Student: The target is an HPF/RaiA family ribosome-associated protein from a Planctomycetota bacterium: MKITITHRHLTLTDEVKERIEQRVGVALGRFGDRIKQVSVKFMNGKTNGDAPEYLCVIEIELNKKLKVKAADRDVLSAMDLALEHATRSIAHSLTMESGRGLGGNH

The starting minibinder is: SEERRRLRDELYVLRVFRWMFAMDYEAEKEEYGEEEAKERSKKEVYIVIVPIRLGGNIPVPVYNPKNVLEFIRMLERMIAEVERRLAQ

A model of the two together, with the target as the first chain:
Amino acid sequence: MKITITHRHLTLTDEVKERIEQRVGVALGRFGDRIKQVSVKFMNGKTNGDAPEYLCVIEIELNKKLKVKAADRDVLSAMDLALEHATRSIAHSLTMESGRGLGGNH
Amino acid sequence: SEERRRLRDELYVLRVFRWMFAMDYEAEKEEYGEEEAKERSKKEVYIVIVPIRLGGNIPVPVYNPKNVLEFIRMLERMIAEVERRLAQ
């Protein structure tokens, strides 16, 4: 599983990048043989006041492409929210594809 | 009132979703160029949209749009409708 981290209009220290890679690896590691590549993108958006400050977009290369977007006032919080939903979406996608877990037989 | 508070919450959520999709589309254009970004915006095999959480628990729907640019236009129409109701 190859992890690529990019960012726009913000600075990520090496320490934060390592934490991001570690959290992504922990969250997605159980799917590792199914995942070819993970792209994690962070964007800082200036808006009219009360909007969230950071957008995290996670794109995961499986047998098909999965894209998850989450936003929060903190980079790691936005990422954790995106990862939570990404893992649920991958599990759901694999269940639908195999037919297992929803009634046994297909 | 409670109704106006709900409309303001809905407006906030709609604006955040529009912002999310617009920002990502702009980043796609910068990375891939306008023509490829436009094609990618029409070819969504599997997308999950994660709701925003901001201290308070604002319930938001999960969207799986198949055409990002049309979805942004839909959000803009919904925003305009809520803005109109709040102006009354």

All structures and binding effects here come from computation rather than measurement.

Is the binder predicted to attach better after Tyr46→Met?

Tutor: No, about as before. Tyr46, on the binder's first strand, rests against the target's Lys64 and forms a backbone hydrogen bond with its Lys67. Methionine only grazes Lys67, so the ring seems dispensable. A candidate replaces the parent sequence only by improving on it, so this one is dropped.

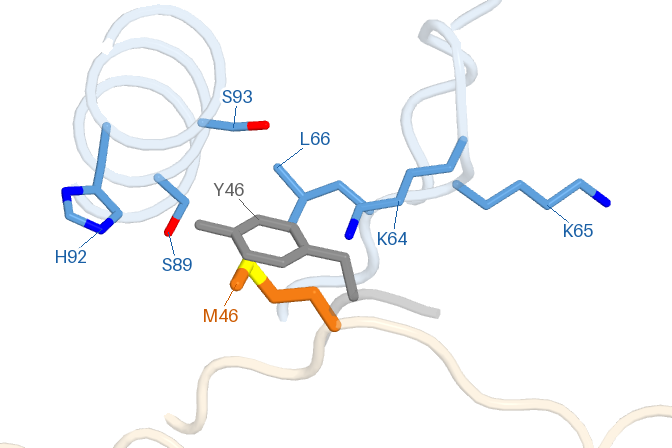
Tyr46→Met near the target's Lys64 and Leu66, with the old side chain gray, the new one orange and target residues blue. Each close-up shows one of several predicted models, with close polar atoms joined by dashes; only those that persist from model to model count as bonds in the text.

Student: What is the predicted effect of Asp24→Asn/Val45→Ala on binding?

Tutor: Strongly negative. Asp24, on the binder's first helix, forms salt bridges with the target's Lys41, Lys67 and Lys69. Neutral asparagine keeps only packing against Lys69, while alanine loses the strand residue Val45's faint contacts. The missing charge is the likelier cause, though the substitutions come together.

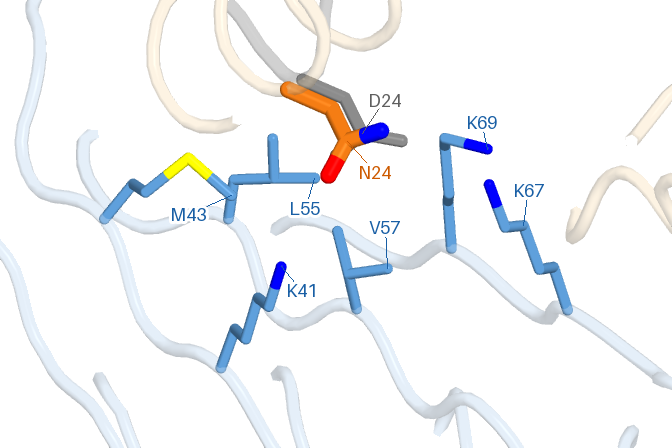
Asp24→Asn among the target's Lys41, Lys67 and Lys69.

Student: In the model, does Tyr12→Ala/Met20→Phe tighten or loosen the complex?

Tutor: It loosens it greatly, leaving no reliable bound arrangement. On the parent's first helix, Tyr12 touches the target's Asp50, and Met20 nestles against its Leu55, Lys69, Ala70 and Ala71. A rigid ring may not fit where flexible methionine does, but either substitution could be responsible.

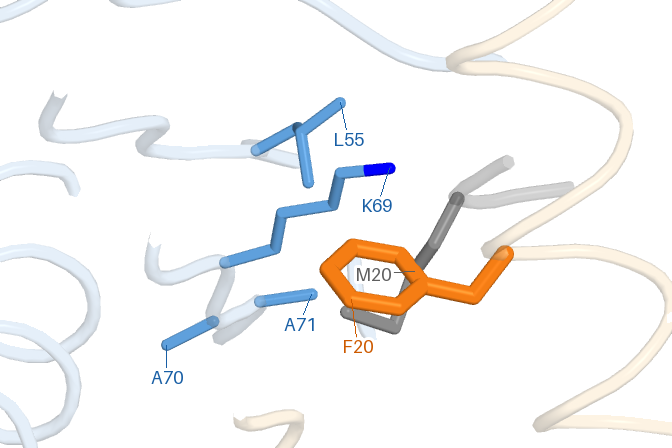
Met20→Phe beside the target's Leu55, Lys69, Ala70 and Ala71.

Student: Tell me whether Pro51→Phe/Ile52→Val affects predicted binding.

Tutor: It doesn't appear to. On the binder's first strand, position 51 has no lasting target contact with either residue, and position 52 merely trades the target's Ala71 for its Asp72.

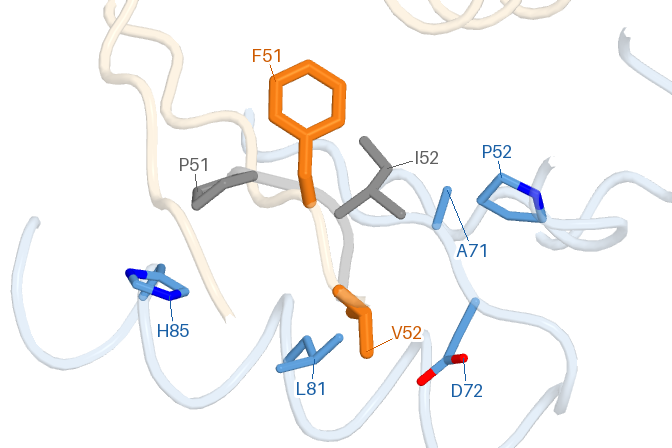
Pro51→Phe/Ile52→Val near the target's Pro52, Ala71 and Asp72.

Student: I'm considering ordering Glu28→Lys. Should I expect better or worse binding than the parent's?

Tutor: Much worse, by prediction. Glu28, one helical turn from the binder's Asp24, bridges to the target's Lys41 and Lys67. Lysine loses both bridges and brings a positive charge near Lys67, probably turning attraction into repulsion.

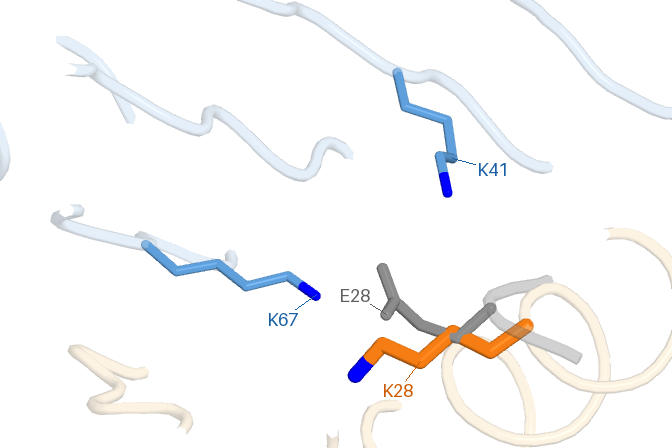
Glu28→Lys facing the target's Lys41 and Lys67.

Student: What happens to computed affinity with Val16→Thr/Tyr46→Phe?

Tutor: It holds steady. Val16, on the first helix, leans on the target's Pro52, which threonine only brushes. Phe46 keeps the backbone bond to the target's Lys67 and packs against Leu66 instead of Lys64, so the tyrosine hydroxyl seems unnecessary.

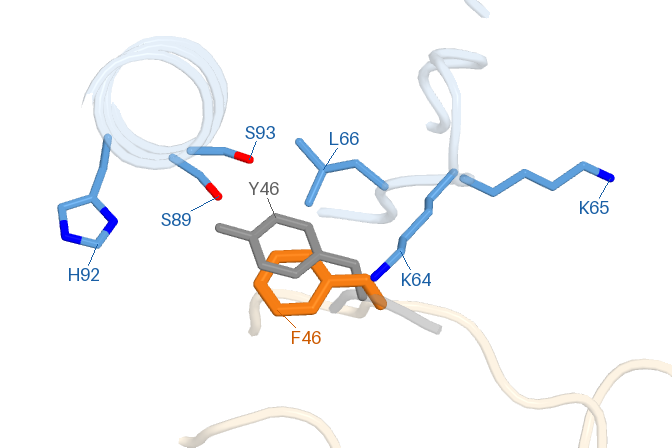
Tyr46→Phe near the target's Lys64, Lys65 and Leu66.

Student: Does the modelled binder attach better after Ile47→Val?

Tutor: No, much as before. This strand residue skims the target's Lys67, and valine skims both Lys67 and Lys69. Losing one methyl group apparently matters little at so light a contact.

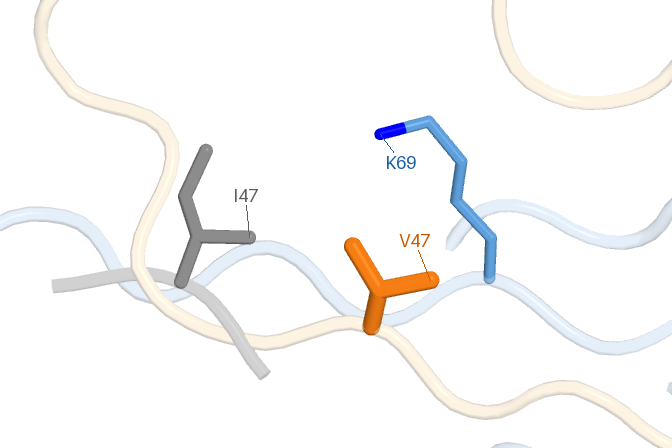
Ile47→Val near the target's Lys69, with the old binder superimposed on the new pose.

Student: How does Asp24→Phe/Leu54→Thr affect computed binding?

Tutor: Very negatively, and no trustworthy complex emerges. Leu54, in a binder loop, touches the target's Arg73, but the Ile47→Val candidate loses that contact harmlessly. Suspicion therefore falls on replacing Asp24 with a bulky, uncharged ring among the target's lysines.

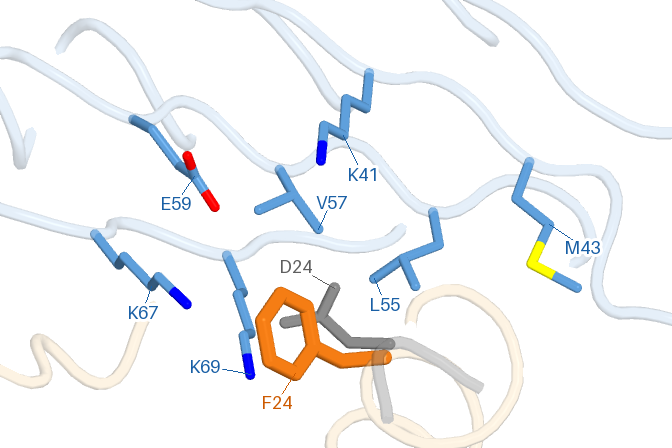
Asp24→Phe beside the target's Lys41, Val57, Lys67 and Lys69.

Student: Does Asp24→Glu tighten or loosen the modelled complex?

Tutor: It loosens it. Glutamate still pairs with the target's Lys67 and Lys69, but misses Lys41 and approaches the negative Glu59. The binder's Glu28 and Arg40 also lose their salt bridges. Charge alone seems insufficient, as one extra methylene unsettles the network.

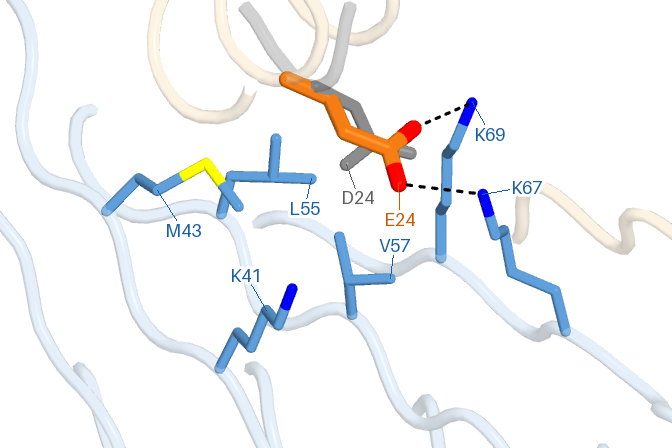
Asp24→Glu among the target's Lys41, Lys67 and Lys69.

Student: Does Tyr12→Ala/Arg53→Trp alter predicted binding?

Tutor: Apparently not. Ala12 gives up the target's Asp50. In the binder's loop, where Arg53 has no steady contact, tryptophan lies against the target's Ala51, Pro52 and Arg73 and hydrogen-bonds to Asp72. Gain and loss may cancel, or both may be minor. Tolerance of Ala12 here hints that Phe20 causes the earlier pair's trouble.

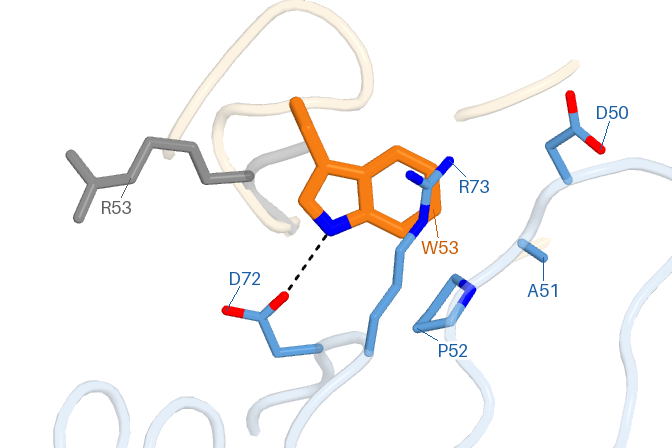
Arg53→Trp near the target's Pro52, Asp72 and Arg73, with the old binder superimposed on the new pose.

Student: Is Phe21→Arg/Arg53→Lys expected to bind better or worse than the parent sequence?

Tutor: Worse; predicted binding drops. Phe21, on the first helix, packs against the target's Lys69, and arginine replaces that packing with a nearby like charge. Lys53 gains a salt bridge to the target's Asp50, so position 21 is the likelier culprit.

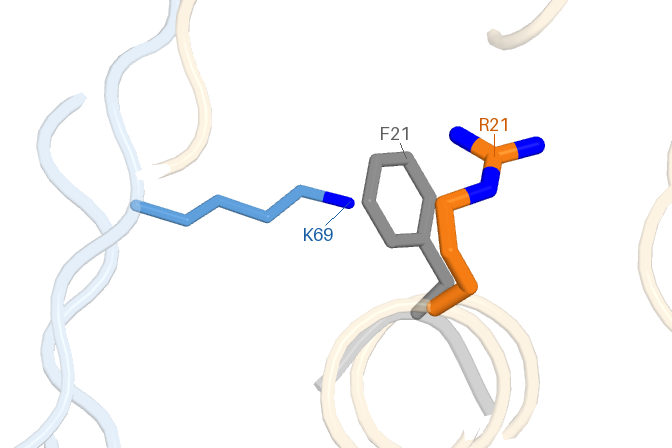
Phe21→Arg next to the target's Lys69.

Student: What does Asp24→Gly do to predicted affinity?

Tutor: It falls sharply. The salt bridges vanish, leaving a glancing contact with the target's Lys69, and the binder's Phe21 and Met23 lose packing too. Glycine may also destabilize the helix.

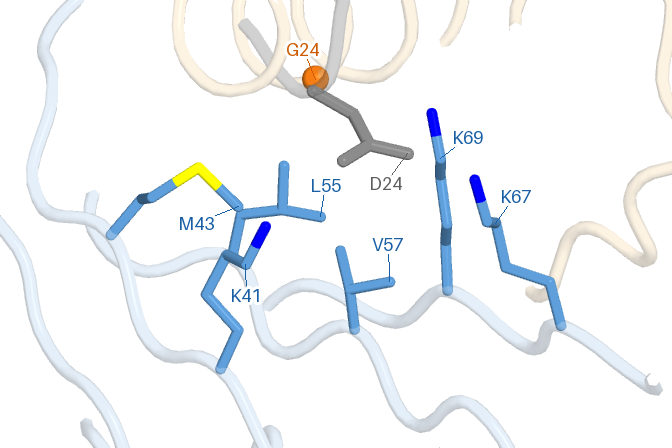
Asp24→Gly beside the target's Lys41, Lys67 and Lys69.

Student: Is attachment predicted to improve with Glu28→Arg/Ile47→Thr?

Tutor: No, it is far weaker in the model. Like lysine, Arg28 forfeits the bridges to the target's Lys41 and Lys67 and sits near Lys67's positive charge. Thr47 touches the target only lightly, as isoleucine does, so charge reversal probably dominates.

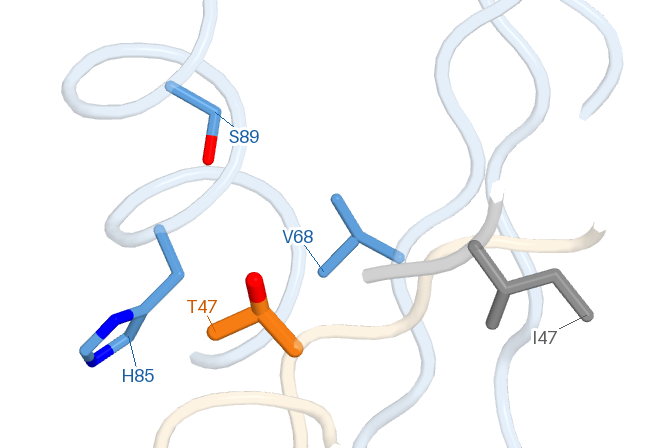
Ile47→Thr near the target's Val68, His85 and Ser89, with the old binder superimposed on the new pose.

Student: In brief, what is the computed effect of Asp24→Val?

Tutor: Strongly negative, with no dependable placement of the binder. Valine is close to aspartate in size but cannot form salt bridges with the target's lysines, and its branched shape suits helices poorly.

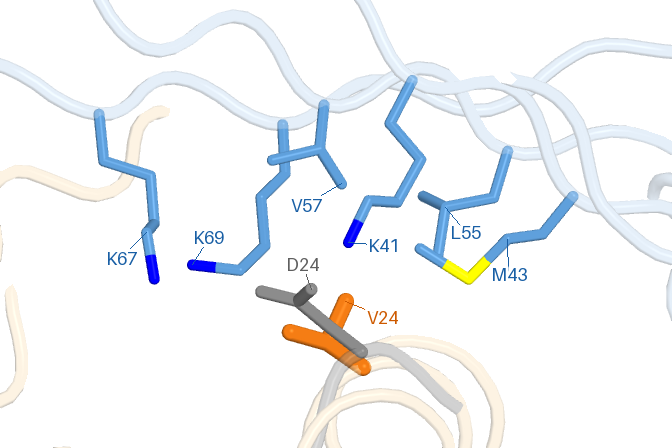
Asp24→Val among the target's Lys41, Lys67 and Lys69.

Student: Does the modelled complex tighten or loosen with Glu44→Tyr?

Tutor: It tightens. Glu44, in the loop before the binder's first strand, has no stable target contact. Tyrosine hydrogen-bonds to the target's Glu59 and packs against Glu59, Lys65 and Lys67, plausibly because a ring suits the lysines' long hydrocarbon stems. The binder's Val45 also gains a backbone bond to Lys65. This becomes the parent sequence.

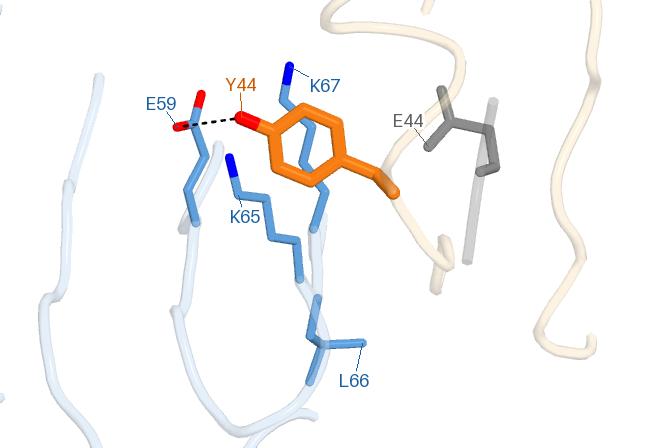
Glu44→Tyr beside the target's Glu59, Lys65 and Lys67.

Student: Tell me whether Phe21→Tyr changes computed binding.

Tutor: It seems to: predicted binding weakens. Both rings pack against the target's Lys69, so the contacts don't explain why the added hydroxyl hurts.

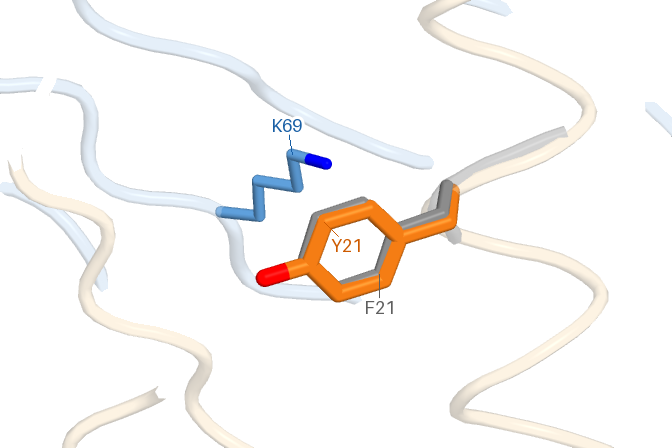
Phe21→Tyr against the target's Lys69.

Student: If I order Lys43→Glu/Tyr44→Pro, is the prediction better or worse than the parent's?

Tutor: Far worse. Glu43, on the second helix, turns repulsion from the target's Lys65 into a salt bridge, though it approaches the target's Glu59. Proline loses tyrosine's contacts, and the binder's Val45 loses its backbone bonds to the target's Lys65 and Lys67. That disruption probably outweighs the new bridge.

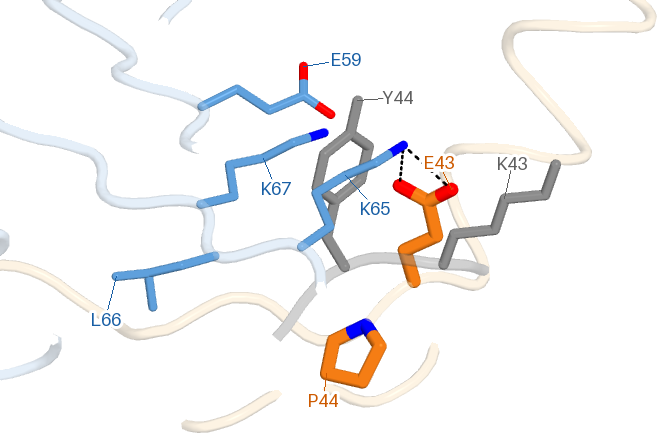
Lys43→Glu/Tyr44→Pro near the target's Glu59, Lys65 and Lys67.

Student: What happens to predicted affinity with Met23→Leu/Tyr46→Gln?

Tutor: It rises. On the first helix, leucine keeps methionine's contacts with the target's Met43 and Gly45 and exchanges Asn44 for hydrophobic Leu55. In this parent, Tyr46 packs against the target's Lys67 and Lys69; glutamine keeps the former and hydrogen-bonds to the latter. Either could help, and both pass into the new parent sequence.

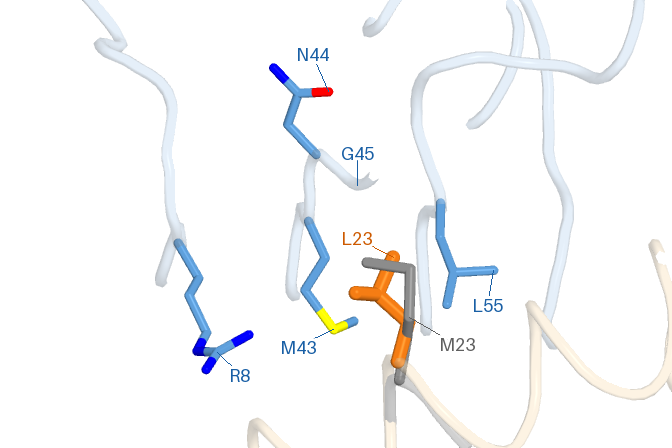
Met23→Leu near the target's Met43, Gly45 and Leu55.

Student: Does the binder attach better in the model after Leu23→Phe/Ala27→Ile?

Tutor: No, it is predicted to attach far less well. Both helix positions keep their contacts, with Phe23 adding the target's Asn44 and Ile27 its Arg8, while the binder's Ile49 loses the target's Leu81. Crowding is possible, but the contacts don't clearly account for so large a drop.

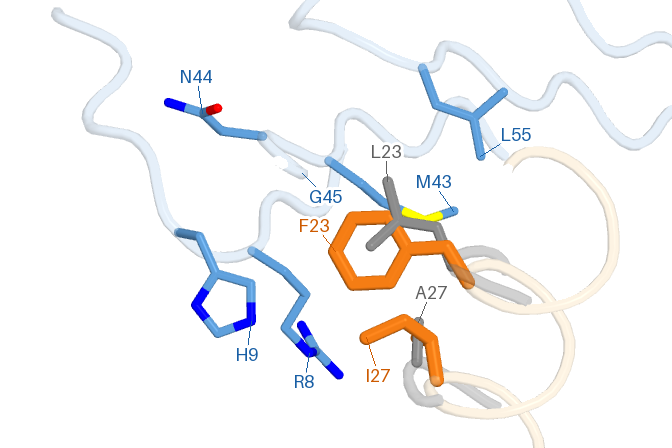
Leu23→Phe/Ala27→Ile near the target's Arg8, Met43 and Leu55.

Student: Which design is best overall?

Tutor: The one carrying Met23→Leu/Glu44→Tyr/Tyr46→Gln, which has a confidently modelled interface and is predicted to bind far better than the start: SEERRRLRDELYVLRVFRWMFALDYEAEKEEYGEEEAKERSKKYVQIVIVPIRLGGNIPVPVYNPKNVLEFIRMLERMIAEVERRLAQ

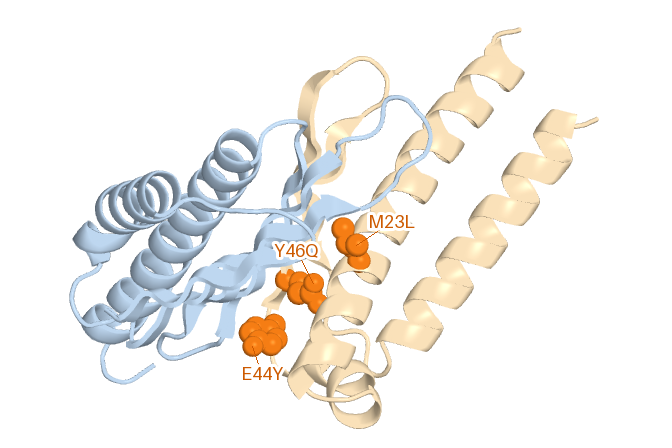
The final complex, with the target pale blue, the binder pale orange and the substituted side chains as orange spheres.

Student: What does this target want from a binder?

Tutor: The predictions favor acids facing its lysines: a short aspartate at binder position 24 for the target's Lys41, Lys67 and Lys69, supported by glutamate at 28. Beside these, the binder's Trp19, Met20 and Leu23 cover the surface around the target's Leu55, and Phe21 rests on its Lys69.

They also favor tyrosine at binder position 44, against the target's Glu59, Lys65 and Lys67, leading into a strand whose Val45, Ile47 and Ile49 pair with the target's backbone. Binder position 46 tolerates several side chains, with glutamine offering a hydrogen bond.

The models argue against replacing the binder's Asp24, even with glutamate, against positive charge at 28, and against tyrosine at 21. On evidence from paired substitutions, they also discourage arginine at 21, proline at 44, and extra bulk at 20, 23 and 27.